Nanobody design against an AP2-like integrase N-terminal domain

The target was an AP2-like integrase N-terminal domain-containing protein from Eubacteriales.

Target sequence: MVYKDSKNGKYRGCFSAGGKRVKLKYWNTPEEAFTEYKTVKEKIIKEYAERYRGQIDEKVYNAMMEWEIEITD

Starting nanobody, numbered sequentially and not by an antibody scheme: QVQLVESGGGLVQAGGSLRLSCAASGIIDSIDYMGWYRQAPGKERELVAGIFIKIGLIYYADSVKGRFTISRDNAKNTVYLQMNSLKPEDTAVYYCAALLDDPYSDHYWGQGTQVTVSS

Structure prediction before any mutation:
């Protein structure tokens, strides 16, 4: 998700992956922060799809490779 | 090794609801994925819903989108399937499955729970 920092008034994406909290760059607008968040999250999803290829259903693999993060995510 | 136990199946009228549970035990810290599958008589087993636990990604089969919801309780290592607006076509044995973060392991399967939806 994209959060506003109350101290500097800027925006960043934050999420958990692999048991770690990931904090992305600060941006002046929520739209810029979301663009970075979407790019990073979709990359992680594709990496998971490839890691489990052959173990997960092909429909799941295809859905993960085509996954588009939305602003409400 | 991991053991999976499904519960919550039964007989319900069309339009009704059921909630399935899948409790995991054993070496559960390595589980990356849990899913619900179903098999009706004379049909192949099909994926219903799955969750990649460590990234929070959820997948639904088209046939259940908007009617079924997968969720989990980390404290109990339990995954749930809330099934609403049930149809006779949903009648099947429902299985819980898990994958570990080991690329050489296969799925762990529960024994299944029967869901019967009468018209």
């Amino acid at each position: 998700m994209v959060y506003k920092d109350s101290k500097n008034g800027k925006y960043r994406g934050c999420f958990s992956a692999g048991g770690k909290r990931v904090k992305l760059k600060y941006w002046n607008t929520p739209e810029e922060a979301f663009t970075e968040y979407k790019t990073v999250k979709e990359k992680i999803i594709k990496e998971y799809a490839e890691r489990y290829r052959g173990q997960i259903d092909e429909k799941v693999y295809n859905a993960m490779m085509e996954w588009e993060i939305e602003i409400t995510d | 090794q991991v053991q999976l136990v499904e519960s919550g199946g039964g007989l319900v009228q069309a339009g009704g609801s059921l909630r399935l549970s899948c409790a995991a035990s054993g070496i559960i810290d390595s589980i990356d994925y849990m899913g619900w599958y179903r098999q009706a008589p004379g049909k192949e087993r099909e994926l219903v819903a799955g969750i990649f636990i460590k990234i929070g990604l959820i997948y639904y089969a088209d046939s259940v989108k908007g009617r079924f919801t997968i969720s989990r309780d980390n404290a109990k290592n339990t995954v749930y399937l809330q099934m609403n607006s049930l149809k006779p076509e949903d009648t099947a044995v429902y299985y819980c499955a898990a994958l570990l973060d080991d690329p050489y392991s296969d799925h762990y399967w529960g024994q299944g729970t029967q869901v019967t939806v009468s018209s």

All structures and binding effects here were computed, and experiments might show something different.

Round 1. F52L and I58R in CDR2, with D101N in CDR3, ranked far below the starting design, which remained the incumbent. The binder's Phe52 had rested against target Tyr52, Ile56, Val60 and Met64, while its Ile58 and Asp101 only grazed the target. The variant could not be placed reliably, and no single change could be blamed.

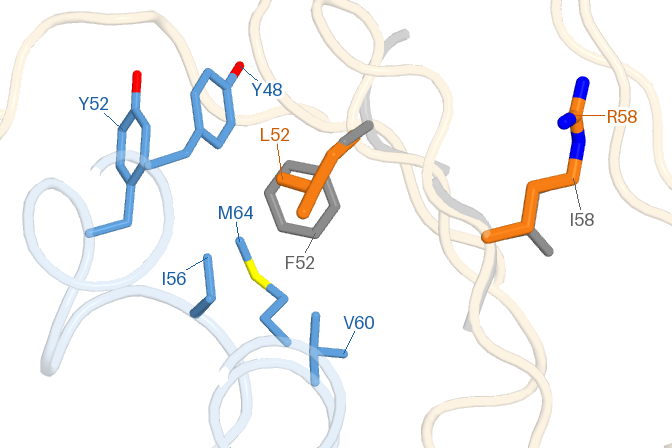
F52L and I58R near target Tyr52, Ile56, Val60 and Met64, with old side chains gray, new ones orange and target residues blue. Each close-up shows one of several predicted models, with close polar atoms joined by dashes; the text goes by what most predictions agree on, which may be fewer bonds.

Round 2. I58P in CDR2, with L100F and P103E in CDR3, was predicted to impair binding. All three positions stayed at the fringe of the interface. Elsewhere, binder Phe52 traded target Val60 for Tyr48, and binder Ser105 and His107 lost their hydrogen bonds to target Gln55. Adding one proline and removing another may have reshaped the loops.

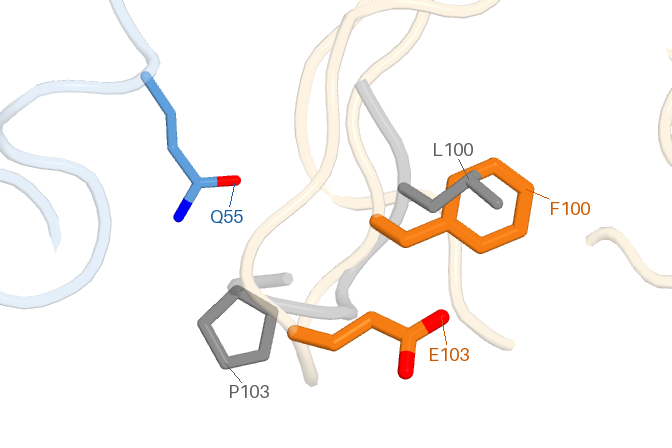
P103E and L100F with target Gln55.

Round 3. I55V, alone in CDR2, scored below the incumbent. The binder's Ile55 had leaned on the ring of target Tyr48, and with valine the complex had no dependable arrangement. Valine is just one methyl group shorter, so that small loss of hydrophobic contact may have mattered in this particular background.

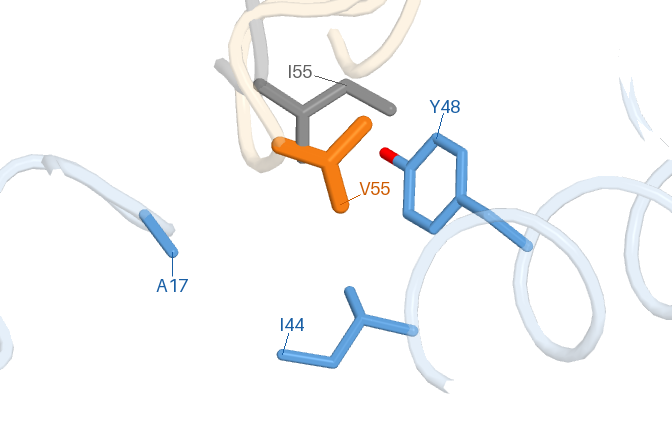
I55V beside target Ala17, Ile44 and Tyr48.

Round 4. With L99F in CDR3, the modelled interaction got stronger, and the variant became the incumbent. The binder's Leu99 had met only target Gln55, whereas phenylalanine also reached target Tyr52 and Ile56. The broad ring probably covered nonpolar surface that leucine had left exposed.

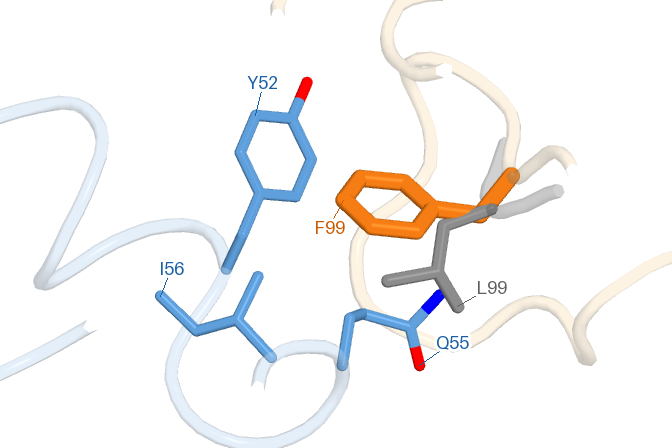
L99F with target Tyr52, Gln55 and Ile56.

Round 5. D102Y in CDR3 was computed to be highly unfavorable. The binder's Asp102 had only brushed target Gln55, yet the tyrosine variant had no trustworthy placement. So light a contact did not explain the loss, though a small acidic residue can support a turn in ways that a bulky ring cannot.

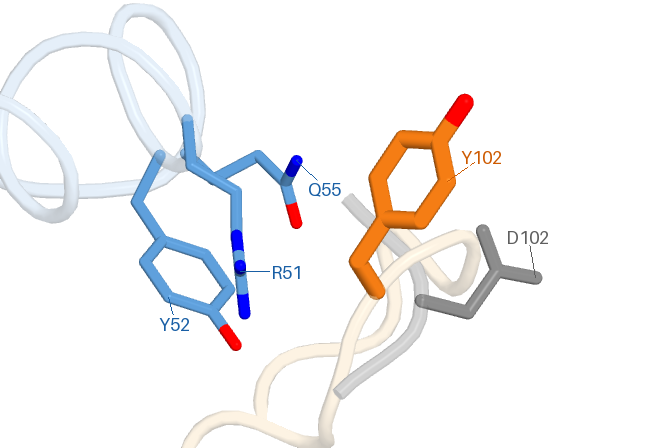
D102Y near target Arg51, Tyr52 and Gln55.

Round 6. K54Y and Y59F in CDR2, with H107T in CDR3, ranked much lower than the incumbent. On the binder, Lys54 had lain against target Gly18, Tyr59 had covered target Val60 and Ala63, and His107 had hydrogen-bonded to the backbone of target Gln55. Three separate contact points were altered at once, and no credible complex emerged to tell their effects apart.

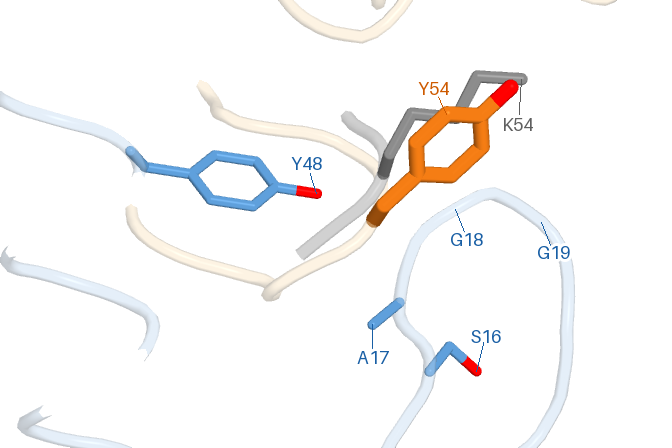
K54Y near target Ser16, Ala17, Gly18, Gly19 and Tyr48.

Round 7. F99E in CDR3 was predicted to impair binding severely. The binder's Phe99 had sat against target Tyr52, Gln55 and Ile56, and glutamate left the binding mode uncertain. Burying a carboxylate costs it its surrounding water, and this patch probably offered little in return.

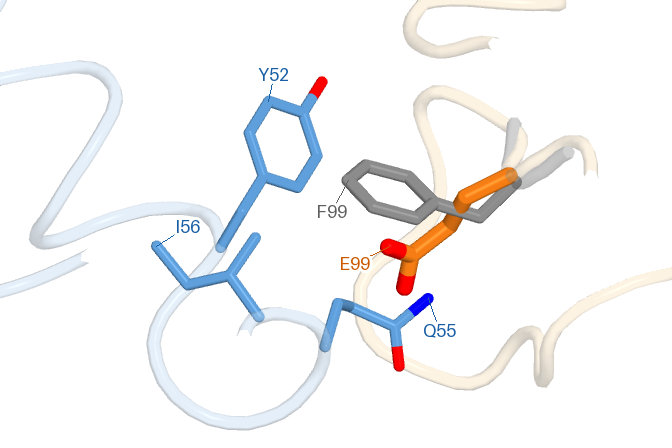
F99E, laid onto the earlier design's pose, with target Tyr52, Gln55 and Ile56.

Round 8. D32R in CDR1, K54M in CDR2 and H107S in CDR3 together made the modelled interaction far weaker, with no reliable structure. The binder's Asp32 had hydrogen-bonded to target Tyr52, a bond that the longer, oppositely charged arginine might struggle to reproduce. The side chains meeting target Gly18 and Gln55 were also replaced, so the cause stayed unresolved.

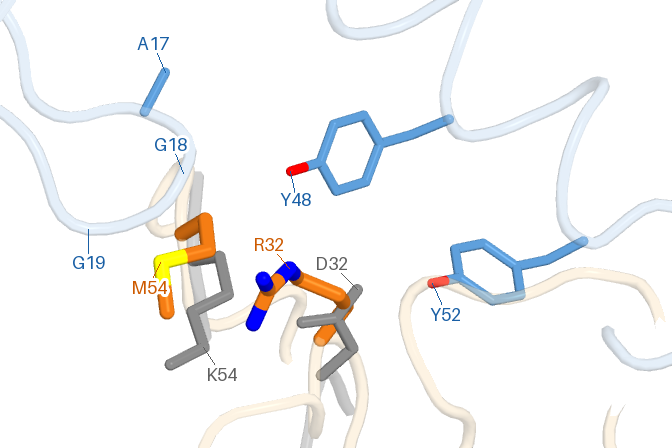
K54M and D32R with target Ala17, Gly18, Tyr48 and Tyr52.

Round 9. D101E in CDR3 scored about level with the incumbent and was not kept. The binder's Asp101 had formed a backbone hydrogen bond with target Arg51. Glutamate retained it and made a similar link to target Tyr52. The charge was preserved and the bonds involved backbone, which may be why a longer side chain made little difference.

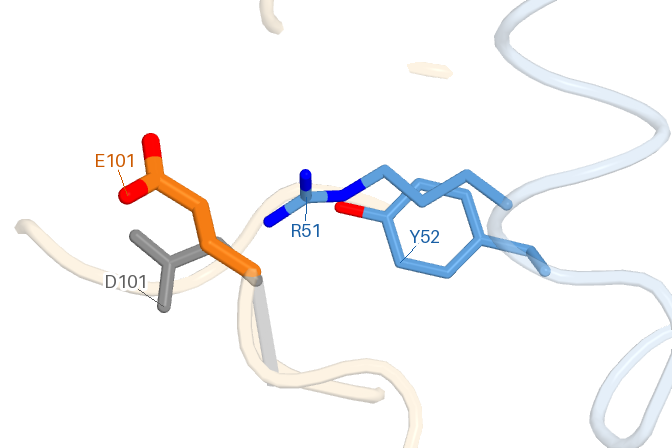
D101E beside target Arg51 and Tyr52.

Round 10. K54T and I55V in CDR2, with L100I in CDR3, scored far below the incumbent. Binder Lys54 had touched target Gly18, and binder Ile55 had met target Ala17 and Tyr48 while making a backbone hydrogen bond with Lys41. Binder Leu100 was peripheral. Shortening two neighbors may have loosened CDR2, but the predicted complex was too uncertain to confirm this.

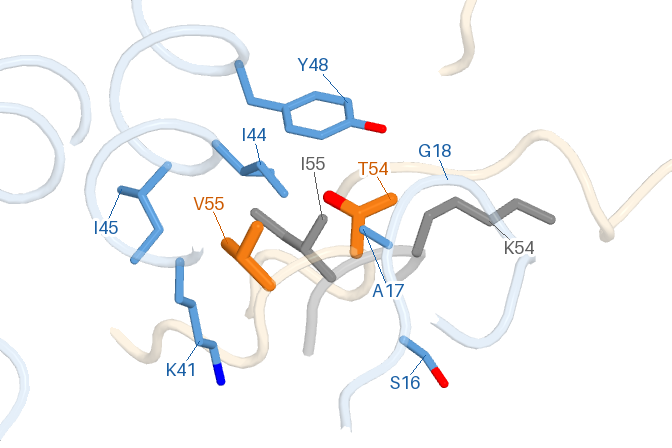
I55V and K54T near target Ala17, Gly18, Lys41 and Tyr48.

Round 11. Y59V in CDR2 was computed to be strongly unfavorable, and the variant found no convincing position on the target. The binder's Tyr59 had spread its ring over Val60 and Ala63 on a target helix. Valine is hydrophobic but probably too short to span that surface, which suggested that reach mattered here.

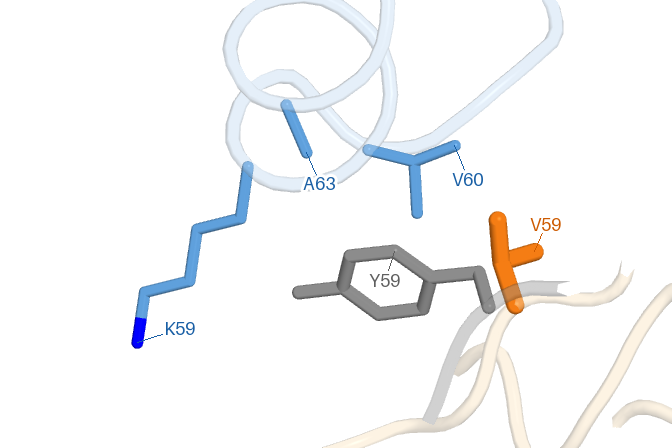
Y59V facing target Lys59, Val60 and Ala63.

Round 12. D101N in CDR3, this time alone, ranked lower than the incumbent. The backbone hydrogen bond between binder residue 101 and target Arg51 disappeared, and asparagine bonded to target Tyr52 instead. Since glutamate had been tolerated and the neutral amide was not, a negative charge near the arginine seemed useful.

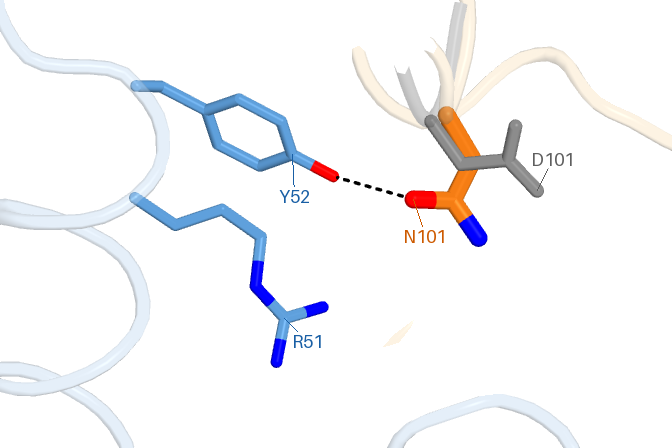
D101N beside target Arg51 and Tyr52.

Round 13. F52L in CDR2, also now alone, was predicted to improve binding and joined L99F in the incumbent. The binder's Phe52 had been touching target Ile56, Val60 and Met64, whereas leucine touched Tyr52 and Met64. Binder Tyr37, in the framework, regained a hydrogen bond to target Asp57 and nestled against it, and binder Tyr59 again reached target Lys59. The smaller side chain may have let these neighbors settle closer. Its presence in round 1 had thus been a poor guide to its own effect.

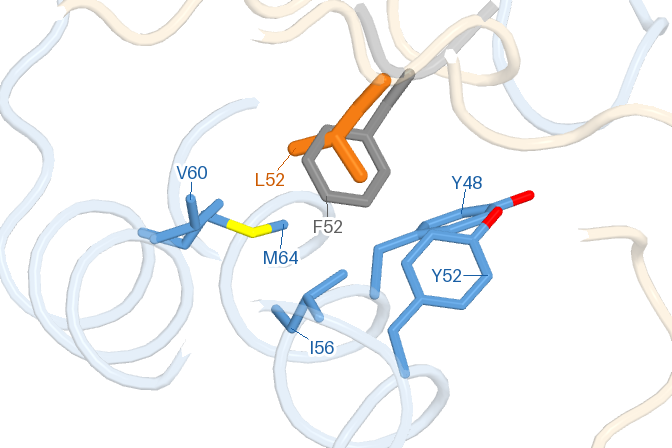
F52L among target Tyr52, Ile56, Val60 and Met64.

Round 14. Y33H in CDR1, with I58D and Y59W in CDR2, ranked far lower and gave no secure binding mode. Binder Tyr33 and Ile58 had merely skimmed target Asp57 and Trp67, respectively, whereas binder Tyr59 had lain along target Lys59, Val60 and Ala63. Tryptophan may have been too bulky there, but either accompanying change could also have done the damage.

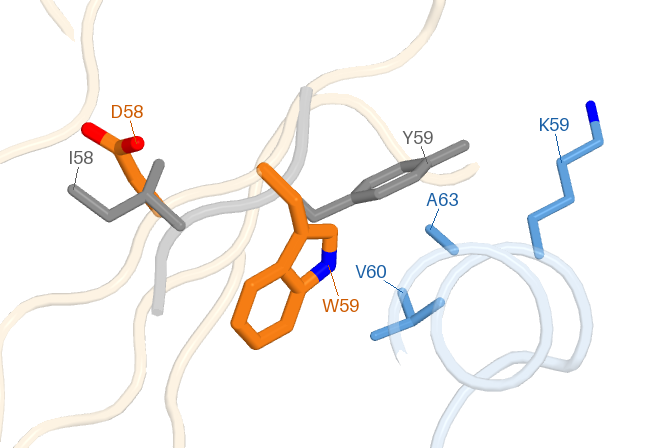
Y59W and I58D, laid onto the earlier design's pose, with target Lys59, Val60 and Ala63.

Round 15. F99N in CDR3 made the modelled interaction much weaker. With the binder's ring gone from target Tyr52, Gln55 and Ile56, the complex could not be modelled with confidence. Neutral asparagine fared poorly just as glutamate had, so the shared problem was probably the loss of hydrophobic bulk and not charge alone.

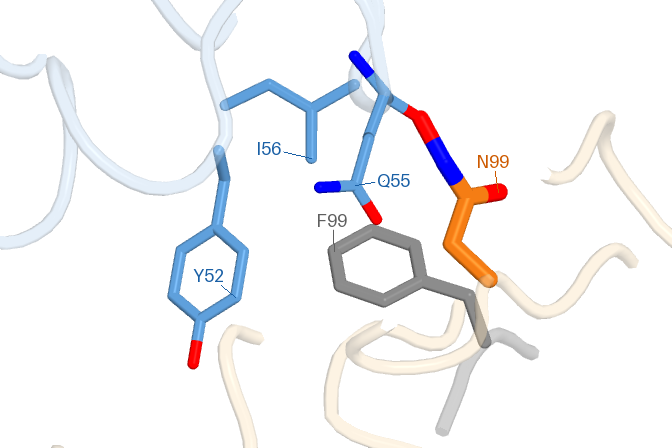
F99N with target Tyr52, Gln55 and Ile56.

Round 16. I55V and G56D in CDR2, with D101E in CDR3, scored above the incumbent, and all three were kept. Binder Asp101 had by now only grazed target Arg51, whereas glutamate formed a salt bridge with it and lay against target Tyr52. Binder Val55 held target Tyr48 but gave up Ile45, and Asp56 brushed target Ser16, where glycine had made no steady contact. Binder Leu52 gained target Val60, while binder Leu57 lost Met64. The salt bridge was a plausible source of the gain, but none was isolated here. Singly, in earlier backgrounds, D101E had been neutral and I55V unfavorable.

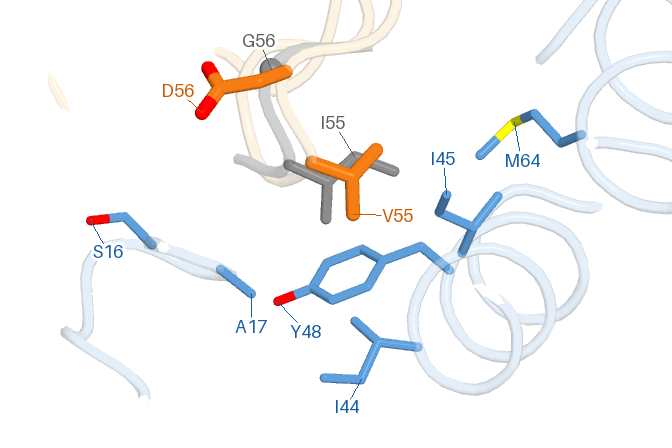
I55V and G56D near target Ser16, Ile45, Tyr48 and Met64.

The best design overall carried F52L, I55V, G56D, L99F and D101E. It ranked far above the start, and its interface was predicted with confidence.

Final sequence: QVQLVESGGGLVQAGGSLRLSCAASGIIDSIDYMGWYRQAPGKERELVAGILIKVDLIYYADSVKGRFTISRDNAKNTVYLQMNSLKPEDTAVYYCAAFLEDPYSDHYWGQGTQVTVSS

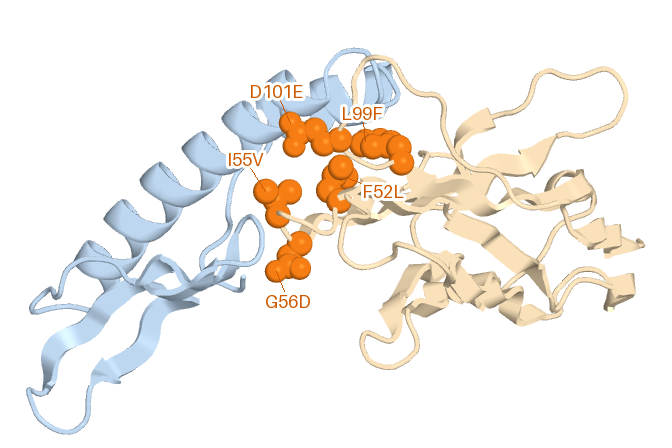
The whole final complex, with the target pale blue, the binder pale orange and side chains that differ from the start as orange spheres.

The predictions favored hydrophobic coverage of the target's helices and the adjoining loop. Binder position 99 did best with an aromatic ring against target Tyr52, Gln55 and Ile56, and position 52 with leucine against target Tyr52, Val60 and Met64. Binder Tyr59 covered target Lys59, Val60 and Ala63. Aliphatic side chains completed this surface, with binder Val55 on target Tyr48 and binder Leu57 on target Ile45 and Trp67.

Around that core, the predictions favored an acidic residue at binder position 101, facing target Arg51. The final model also had hydrogen bonds from binder Asp32 to target Tyr52, from binder Tyr37 to target Asp57, and between the backbones of binder Lys54 and target Gly18. Binder Leu100, Asp102 and His107 all hydrogen-bonded with target Gln55. Most of these polar contacts were never probed singly.

The changes to avoid, as computed, were small or charged polar residues at binder position 99, a short side chain at 59, loss of the charge at 101 and a bulky ring at 102. Valine at 55 was favored only together with Asp56 and Glu101, in a design that already had Leu52 and Phe99.